# Designing a nanobody against a Rhizoctonia solani DRBM protein

The target is a DRBM domain-containing protein from Rhizoctonia solani.

Target sequence: MAFSANPNDFVMRLNNMLQAQGRLADLSWRETNTAVIGPAHGPEWTIAALINGQEYGWGTHRTKQGARHEAARMTLRNLEMIDMVDE

Starting nanobody, numbered sequentially rather than by an antibody scheme: QVQLQESGGGLVQPGGSLRLSCAASGSISSRSSIGWYRQAPGKQREPVAISFSDGSAEYAEPVKGRFTISRDNAQNKVYLQMNSLKPEDTAVYYCWLLDRRVFSTSWGQGTQVTVSS

A model of the two together, with the target as the first chain:
Amino acid sequence: MAFSANPNDFVMRLNNMLQAQGRLADLSWRETNTAVIGPAHGPEWTIAALINGQEYGWGTHRTKQGARHEAARMTLRNLEMIDMVDE
Amino acid sequence: QVQLQESGGGLVQPGGSLRLSCAASGSISSRSSIGWYRQAPGKQREPVAISFSDGSAEYAEPVKGRFTISRDNAQNKVYLQMNSLKPEDTAVYYCWLLDRRVFSTSWGQGTQVTVSS
């Protein structure tokens, strides 16, 4: 079964890239709450993507999923897997 | 292996400014990403800013509009200009480098920034 991945689903793209290299098990995430930003919202998340314990990208967002999305985007950028400006 | 050394930390009053420097022992490749992290007492290390190889930058939300990262590849240095400092910015600031050619990272030993009356 084949399906088309959303090109802006950076977490899926990172997972797929590492899986194709046999390195998905090397990926881990560090999650941290940061200072609350904005009225009436919960804590802001900071998430870092680690490959073999080395940091490759990070993101900050109100939700964990958003922070992981941004961390994956930066990681792919640092691995030269996407352009600086996503099209 | 590139070694990194931070400098420019110190004690400053709220609202003040500091400029951190990070000196690299070898050439900073045009393919390297260089950034800053910080760690406050009792907290996990958190990102602050990154300068990508193309010269663009991204910032963690708590520092946007107040901090500016820049790099001088010819002198093997990266800088963090910190303005409008707050007590919450008190931390050890670490320089960080990712060399894309070998996919390895390097960390500096850190410089203390203290923002207090």
């Amino acid at each position: 079964m084949a399906f088309s991945a959303n090109p802006n689903d950076f977490v899926m793209r990172l997972n797929n890239m590492l899986q194709a290299q046999g390195r998905l098990a090397d990926l881990s995430w560090r999650e941290t709450n940061t200072a609350v930003i904005g009225p009436a919202h919960g804590p802001e998340w900071t998430i870092a993507a680690l490959i073999n314990g080395q940091e490759y990208g990070w993101g900050t967002h109100r939700t964990k999923q958003g922070a992981r999305h941004e961390a994956a985007r930066m990681t792919l950028r640092n691995l030269e897997m996407i352009d600086m400006v996503d099209e | 292996q590139v070694q990194l050394q931070e400098s420019g930390g110190g004690l400053v009053q709220p609202g003040g400014s500091l400029r951190l420097s990070c000196a690299a022992s070898g050439s900073i490749s045009s393919r390297s990403s260089i950034g800053w992290y910080r760690q406050a007492p009792g907290k996990q290390r958190e990102p602050v800013a990154i300068s990508f190889s193309d010269g663009s930058a991204e910032y963690a939300e708590p520092v946007k509009g107040r901090f500016t990262i820049s790099r001088d590849n010819a002198q093997n240095k990266v800088y963090l200009q910190m303005n409008s400092l707050k007590p919450e910015d008190t931390a050890v600031y670490y320089c960080w480098l990712l060399d894309r050619r070998v996919f390895s990272t390097s960390w500096g030993q850190g410089t203390q920034v203290t923002v207090s009356s």

Structures and outcomes alike are computed rather than measured, each effect coming from a comparison of predicted interfaces.

## Round 1

Arg31→Ala/Ser32→Asn/Ser53→Arg/Ser56→Gly is expected to strengthen binding relative to the starting design. Binder positions 31 and 32 in CDR1 and 53 in CDR2 make no consistent contact before or after. Gly56 gives up the serine's hydrogen bond to target Arg77 and only grazes that residue. The contacts do not explain the gain, but this design becomes the reference on which further changes are made.

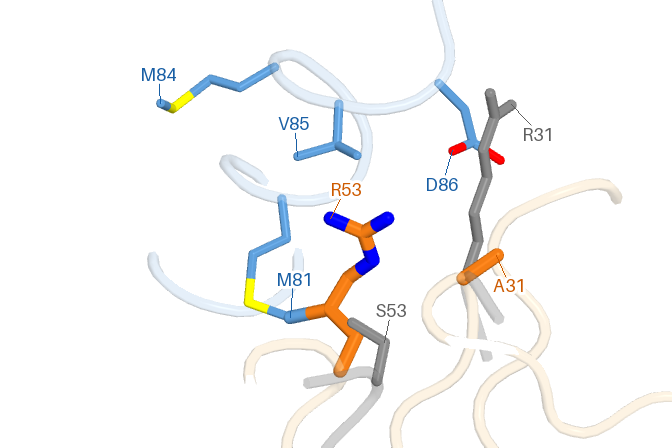
Arg31→Ala and Ser53→Arg, with old side chains gray, new ones orange, and target Met81, Met84, Val85 and Asp86 blue. Only one of the repeated predictions is pictured each time, with dashes for its possible hydrogen bonds; only those that persist from model to model count as bonds in the text.

## Round 2

With Asp54→Ser/Leu98→Arg in place, predicted binding is far worse, and the reference stays. Binder Asp54 normally forms a salt bridge with Arg77 on a target helix, while CDR3 Leu98 rests against target Tyr56 and Asn78. The variant cannot be placed reliably, so its contacts are unknown. Losing the charge pair, or pushing a long charged side chain into the leucine's place, could each be responsible.

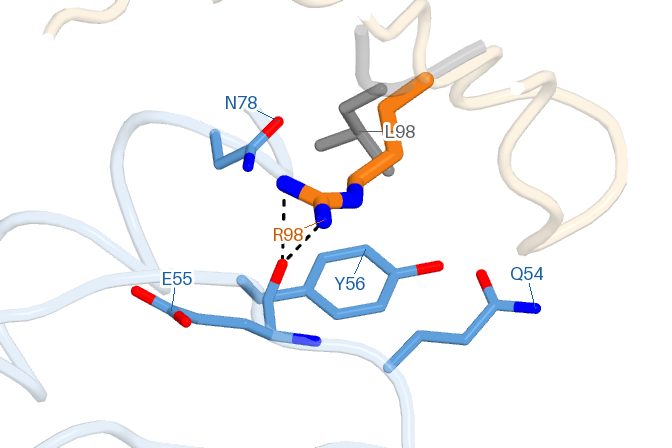
Leu98→Arg with target Gln54, Glu55, Tyr56 and Asn78.

## Round 3

Arg53→Leu/Asp54→Ser/Gly56→Leu/Glu58→Asp makes for a far worse binder in the model and is dropped. In the reference, binder Asp54 pairs with target Arg77, and binder Glu58 with target Arg73 and Arg77. No dependable complex emerges for the variant. Serine removes a charge and aspartate has less reach than glutamate, so weaker pairing is a plausible cause, though the leucines may contribute.

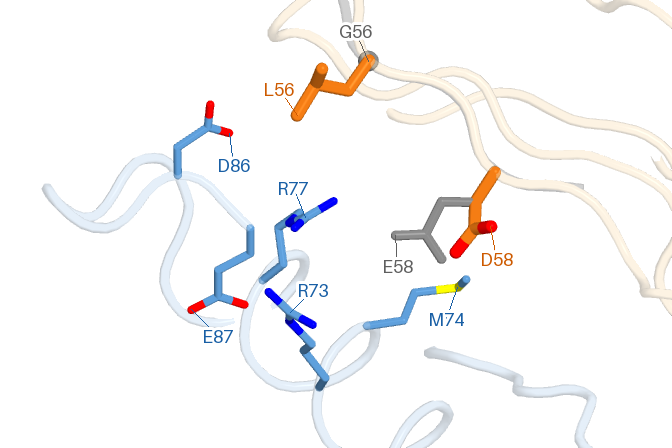
Glu58→Asp and Gly56→Leu with target Arg73, Met74 and Arg77.

## Round 4

Arg53→Gly/Asp54→Glu/Gly56→Tyr/Phe103→Leu loosens the binder's computed grip and is not kept. Glu54 preserves the salt bridge to target Arg77, and the new tyrosine lies against that arginine while hydrogen-bonding to target Arg73. However, binder Glu58 loses its own bridge to Arg77, possibly through crowding. In CDR3, Leu103 touches target Tyr56 but lacks the earlier backbone hydrogen bond to it.

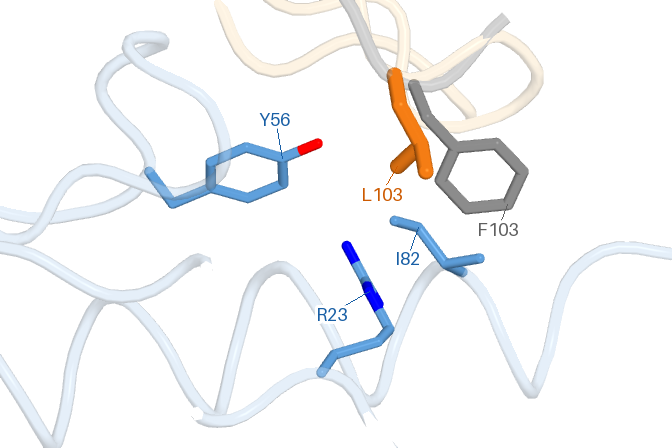
Phe103→Leu with target Arg23, Tyr56 and Ile82.

## Round 5

Once Ser33→Gln/Phe52→Trp/Arg101→Gln/Ser104→Gly is introduced, the binder is predicted to hold more loosely, so the reference stands. Gln33 trades the serine's hydrogen bond to target Asn78 for one to the backbone of target Tyr56, and Trp52 extends to target Met81. Meanwhile, binder Leu98 loses contact with Asn78, and binder Phe103 loses its backbone bond to Tyr56. The new contacts may come at the expense of how CDR3 sits.

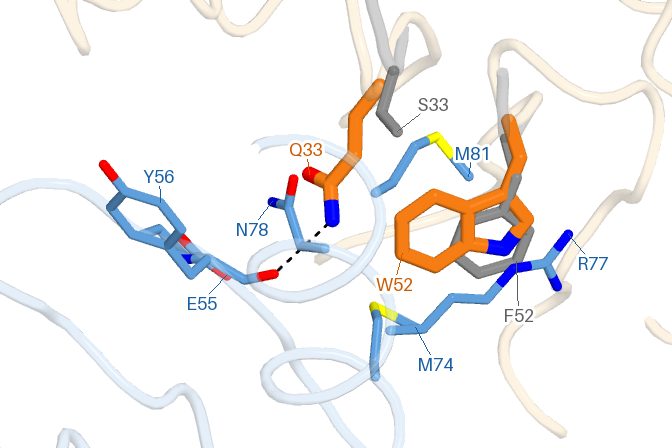
Phe52→Trp and Ser33→Gln with target Tyr56, Met74, Arg77, Asn78 and Met81.

## Round 6

According to the prediction, Thr105→Tyr makes the binder worse at holding the target. This CDR3 threonine makes a backbone hydrogen bond to Gln54 on a target strand. Tyrosine lies against target Gln54 and Glu55 and bonds to the Glu55 backbone, but the original bond disappears, as does binder Glu61's packing against target Glu44. The ring may be too bulky to preserve the backbone's alignment, and the reference keeps threonine.

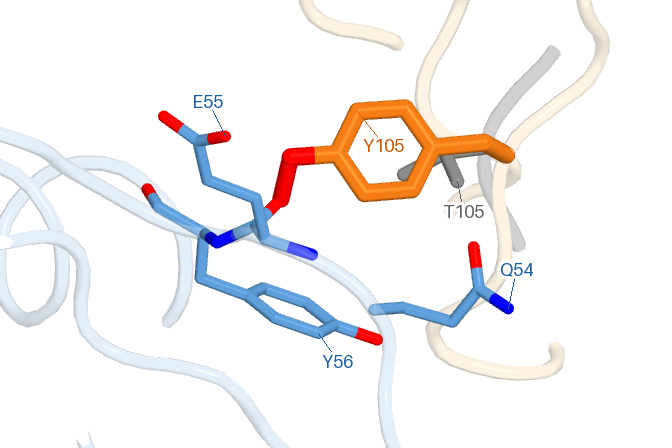
Thr105→Tyr with target Gln54, Glu55 and Tyr56.

## Round 7

Ile50→Phe/Arg53→Ile/Tyr59→Phe/Arg100→Trp is expected to weaken binding and is set aside. Ile53 gains hydrophobic contact with target Met81, and Trp100 with target Ile82 and Val85. Against that, binder Ile50 spans target Trp58 and Met74, whereas Phe50 retains only Trp58. Binder Phe103 also loses its backbone bond to target Tyr56. The extra nonpolar contact apparently fails to offset these losses.

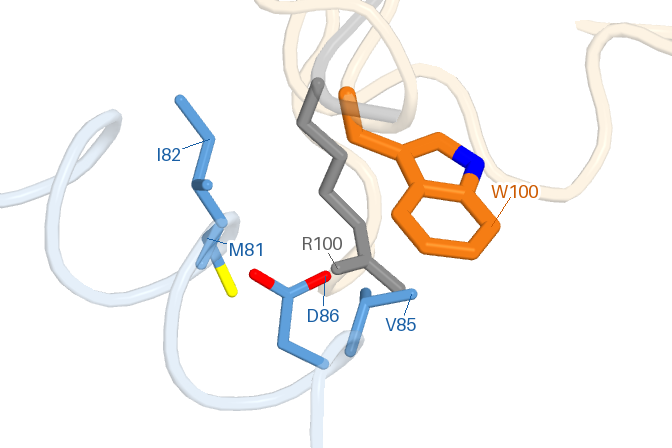
Arg100→Trp with target Met81, Ile82, Val85 and Asp86.

## Round 8

With Ile28→Val/Ala31→Ser/Asn32→Ser/Gly56→Ser in place, modelled binding is about the same, and the reference is retained. The altered CDR1 residues have no lasting contact in either design, while Ser56 recovers its hydrogen bond to target Arg77. Restoring Ser32 and Ser56 at no evident cost hints that the gain in round 1 comes from position 31 or 53.

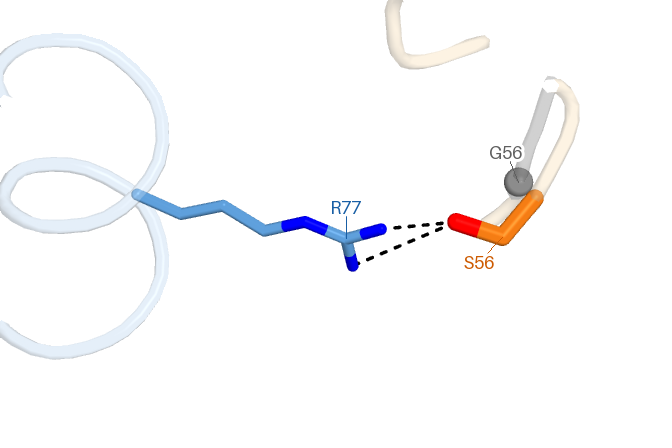
Gly56→Ser with target Arg77.

## Round 9

Gly56→Ala makes for an essentially unchanged binder in the prediction. Like glycine, alanine only brushes target Arg77. Together with round 8, this suggests that small residues are roughly interchangeable here. The reference keeps glycine.

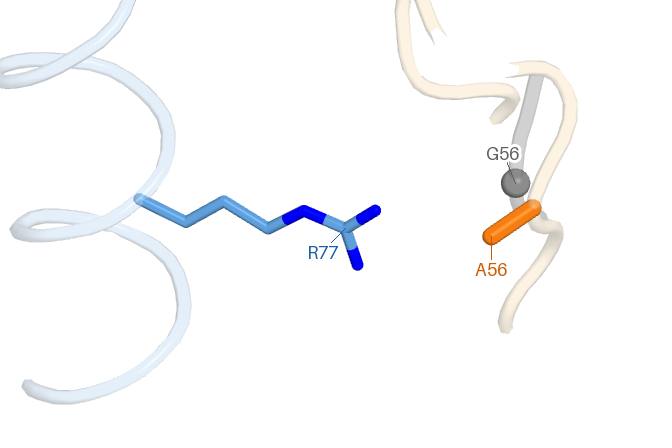
Gly56→Ala with target Arg77.

## Round 10

Phe52→Trp/Arg100→Leu loosens the modelled grip and is not carried forward. Trp52 keeps the phenylalanine's contacts with target Met74, Arg77 and Asn78 and adds Met81. Leu100 settles against target Asn78, Met81 and Ile82, where arginine only skims Met81. The contacts alone do not explain the decline, although tryptophan at 52 also features in the setback of round 5.

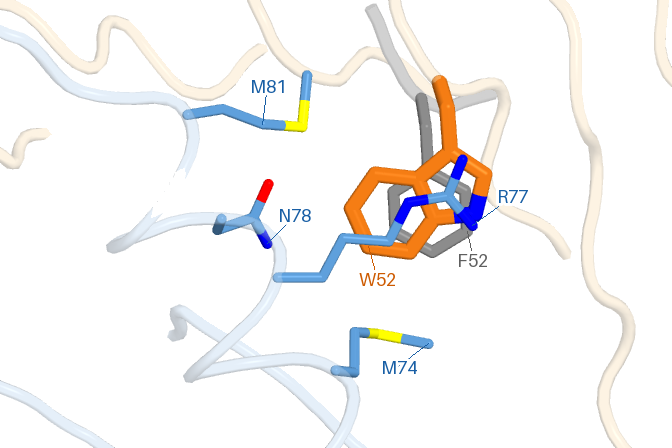
Phe52→Trp with target Met74, Arg77, Asn78 and Met81.

## Round 11

Once Glu58→Tyr/Tyr59→Val is made, the binder is computed to bind more loosely, and the reference stays. Tyr58 lies against target Trp58 and Met74 but cannot replace the glutamate's salt bridges to target Arg73 and Arg77. Binder position 59 remains marginal, and binder Phe103 gains contact with target Arg23. The missing negative charge is the likeliest cause.

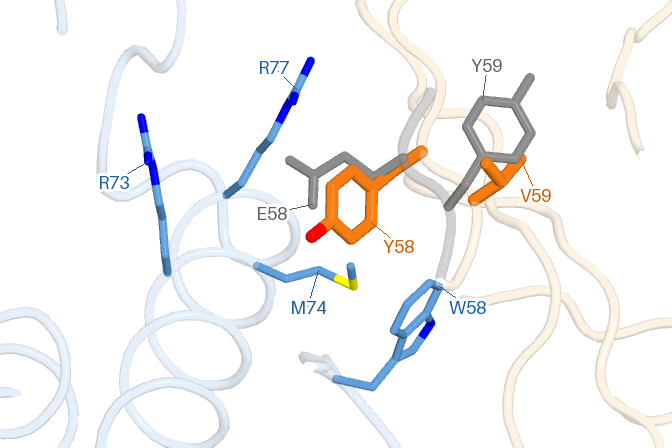
Glu58→Tyr/Tyr59→Val with target Trp58, Arg73, Met74 and Arg77.

## Round 12

According to the prediction, Phe52→Tyr/Arg100→His leaves the binder about as good at holding the target, so the reference is unchanged. Tyr52 stays on target Met74 and Arg77 and exchanges Asn78 for Met81, which binder Asp54 now also touches. His100 meets target Ile82. A ring close to phenylalanine in size seems acceptable against this helix.

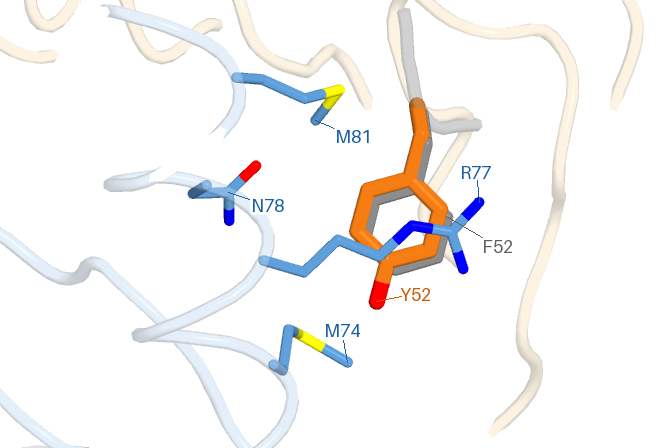
Phe52→Tyr with target Met74, Arg77, Asn78 and Met81.

## Round 13

Phe52→His/Arg53→Asn/Gly56→Leu/Phe103→Leu is expected to weaken binding and is dropped. The smaller, more polar His52 keeps target Arg77 but loses Met74 and Asn78. Leu56 presses against Arg77, and binder Glu58 loses its salt bridge there, echoing round 4 and suggesting that bulk at binder position 56 disturbs the pairing. Asn53 reaches target Met81, and this time Leu103 retains the backbone bond to target Tyr56.

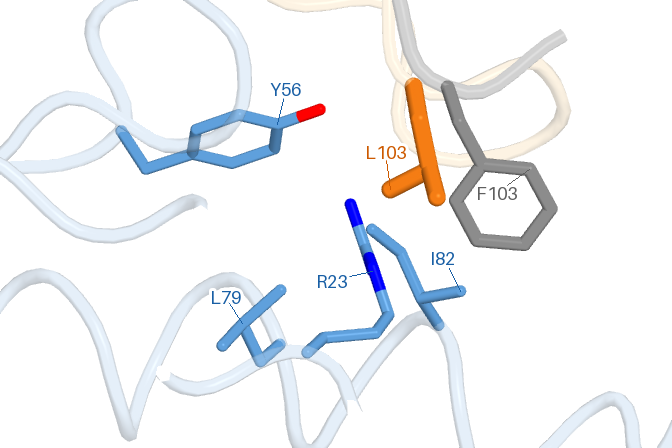
Phe103→Leu with target Arg23, Tyr56, Leu79 and Ile82.

## Round 14

With Thr105→Asn in place, predicted binding is far better, and this design becomes the reference. Asparagine keeps the backbone hydrogen bond to target Gln54, fits against Gln54 and Glu55, and adds a hydrogen bond to the Glu55 backbone. Binder Trp96 also comes into contact with Glu55. Tyrosine makes similar new contacts in round 6 but sacrifices the Gln54 bond, so the compact amide probably succeeds by adding to the existing arrangement without displacing it.

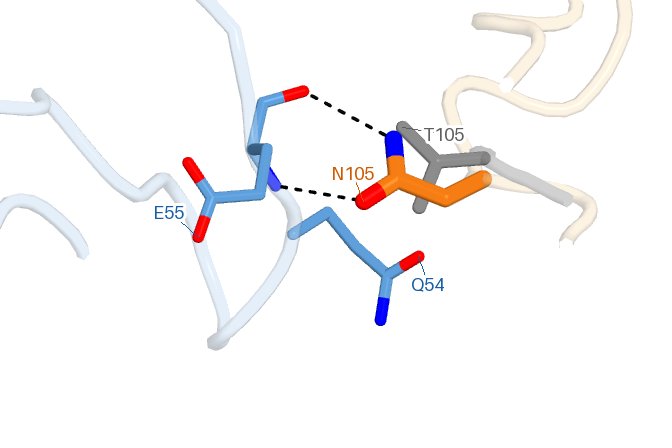
Thr105→Asn with target Gln54 and Glu55.

## Round 15

Tyr59→Ala/Phe103→Gln makes for a better binder in the model, and both changes join the reference. Gln103 gives up the ring's packing against target Tyr56 but keeps the backbone bond, while gaining a hydrogen bond to target Arg23 and contact with target Ile82. Ala59, like the tyrosine before it, hardly reaches the target. The new polar contact is a reasonable explanation, but neither change is tested alone.

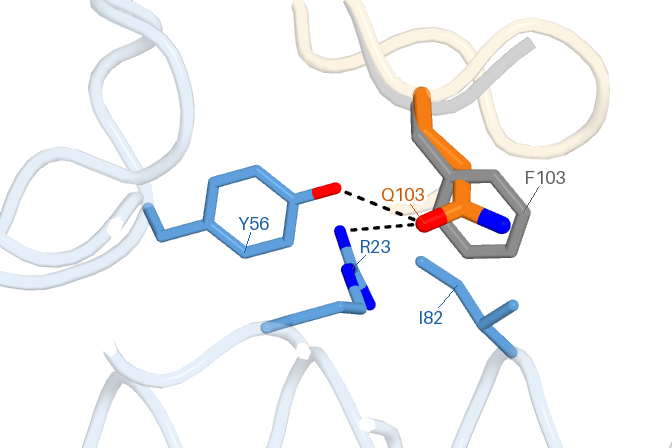
Phe103→Gln with target Arg23, Tyr56 and Ile82.

## Round 16

Phe52→Ile/Arg53→Ile/Asp54→Ser/Asn105→Asp greatly loosens the predicted grip and is discarded. The model finds no trustworthy arrangement, so only the old contacts offer clues. The changes remove the ring lying on target Met74, Arg77 and Met81, abolish binder Asp54's salt bridge, and put a negative charge at a position that faces target Glu55. Every variant containing Asp54→Ser fares this badly, though each carries other changes too.

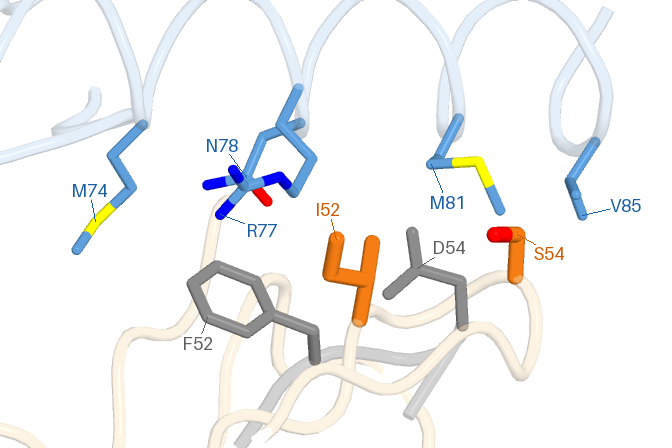
Phe52→Ile and Asp54→Ser with target Met74, Arg77, Asn78 and Met81.

## The best design

The best design is the reference from round 15, carrying Arg31→Ala/Ser32→Asn/Ser53→Arg/Ser56→Gly/Tyr59→Ala/Phe103→Gln/Thr105→Asn. Its interface is modelled with confidence, and it is predicted to bind far better than the starting nanobody.

Final sequence: QVQLQESGGGLVQPGGSLRLSCAASGSISSANSIGWYRQAPGKQREPVAISFRDGGAEAAEPVKGRFTISRDNAQNKVYLQMNSLKPEDTAVYYCWLLDRRVQSNSWGQGTQVTVSS

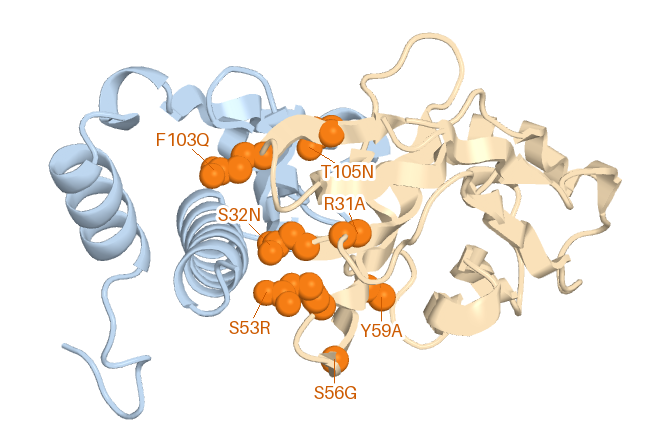
The final complex, with the target pale blue, the binder pale orange, and side chains that differ from the start as orange spheres.

## What this target wants from a binder

Along the target strand from Gln54 to Tyr56, the predictions favor a CDR3 that keeps its backbone hydrogen bonds and adds polar contacts. Asparagine at binder position 105 has the clearest support, and glutamine at 103, reaching target Arg23, probably helps. Binder Tyr37, Trp96 and Leu98 also line this strand.

Against the target helix, they favor binder Asp54 and Glu58 opposite the basic patch of target Arg73 and Arg77, phenylalanine or tyrosine at 52 over target Met74, and a small residue at 56. Binder Ile50 provides a hydrophobic link between target Met74 and Trp58.

The predictions argue against tyrosine at binder position 105 and, on the evidence of combined changes, against removing the CDR2 acids, adding bulk at 56, or placing tryptophan at 52. Extra hydrophobic contact around target Met81 and Ile82 brings no predicted gain in the variants that put leucine or tryptophan at binder position 100.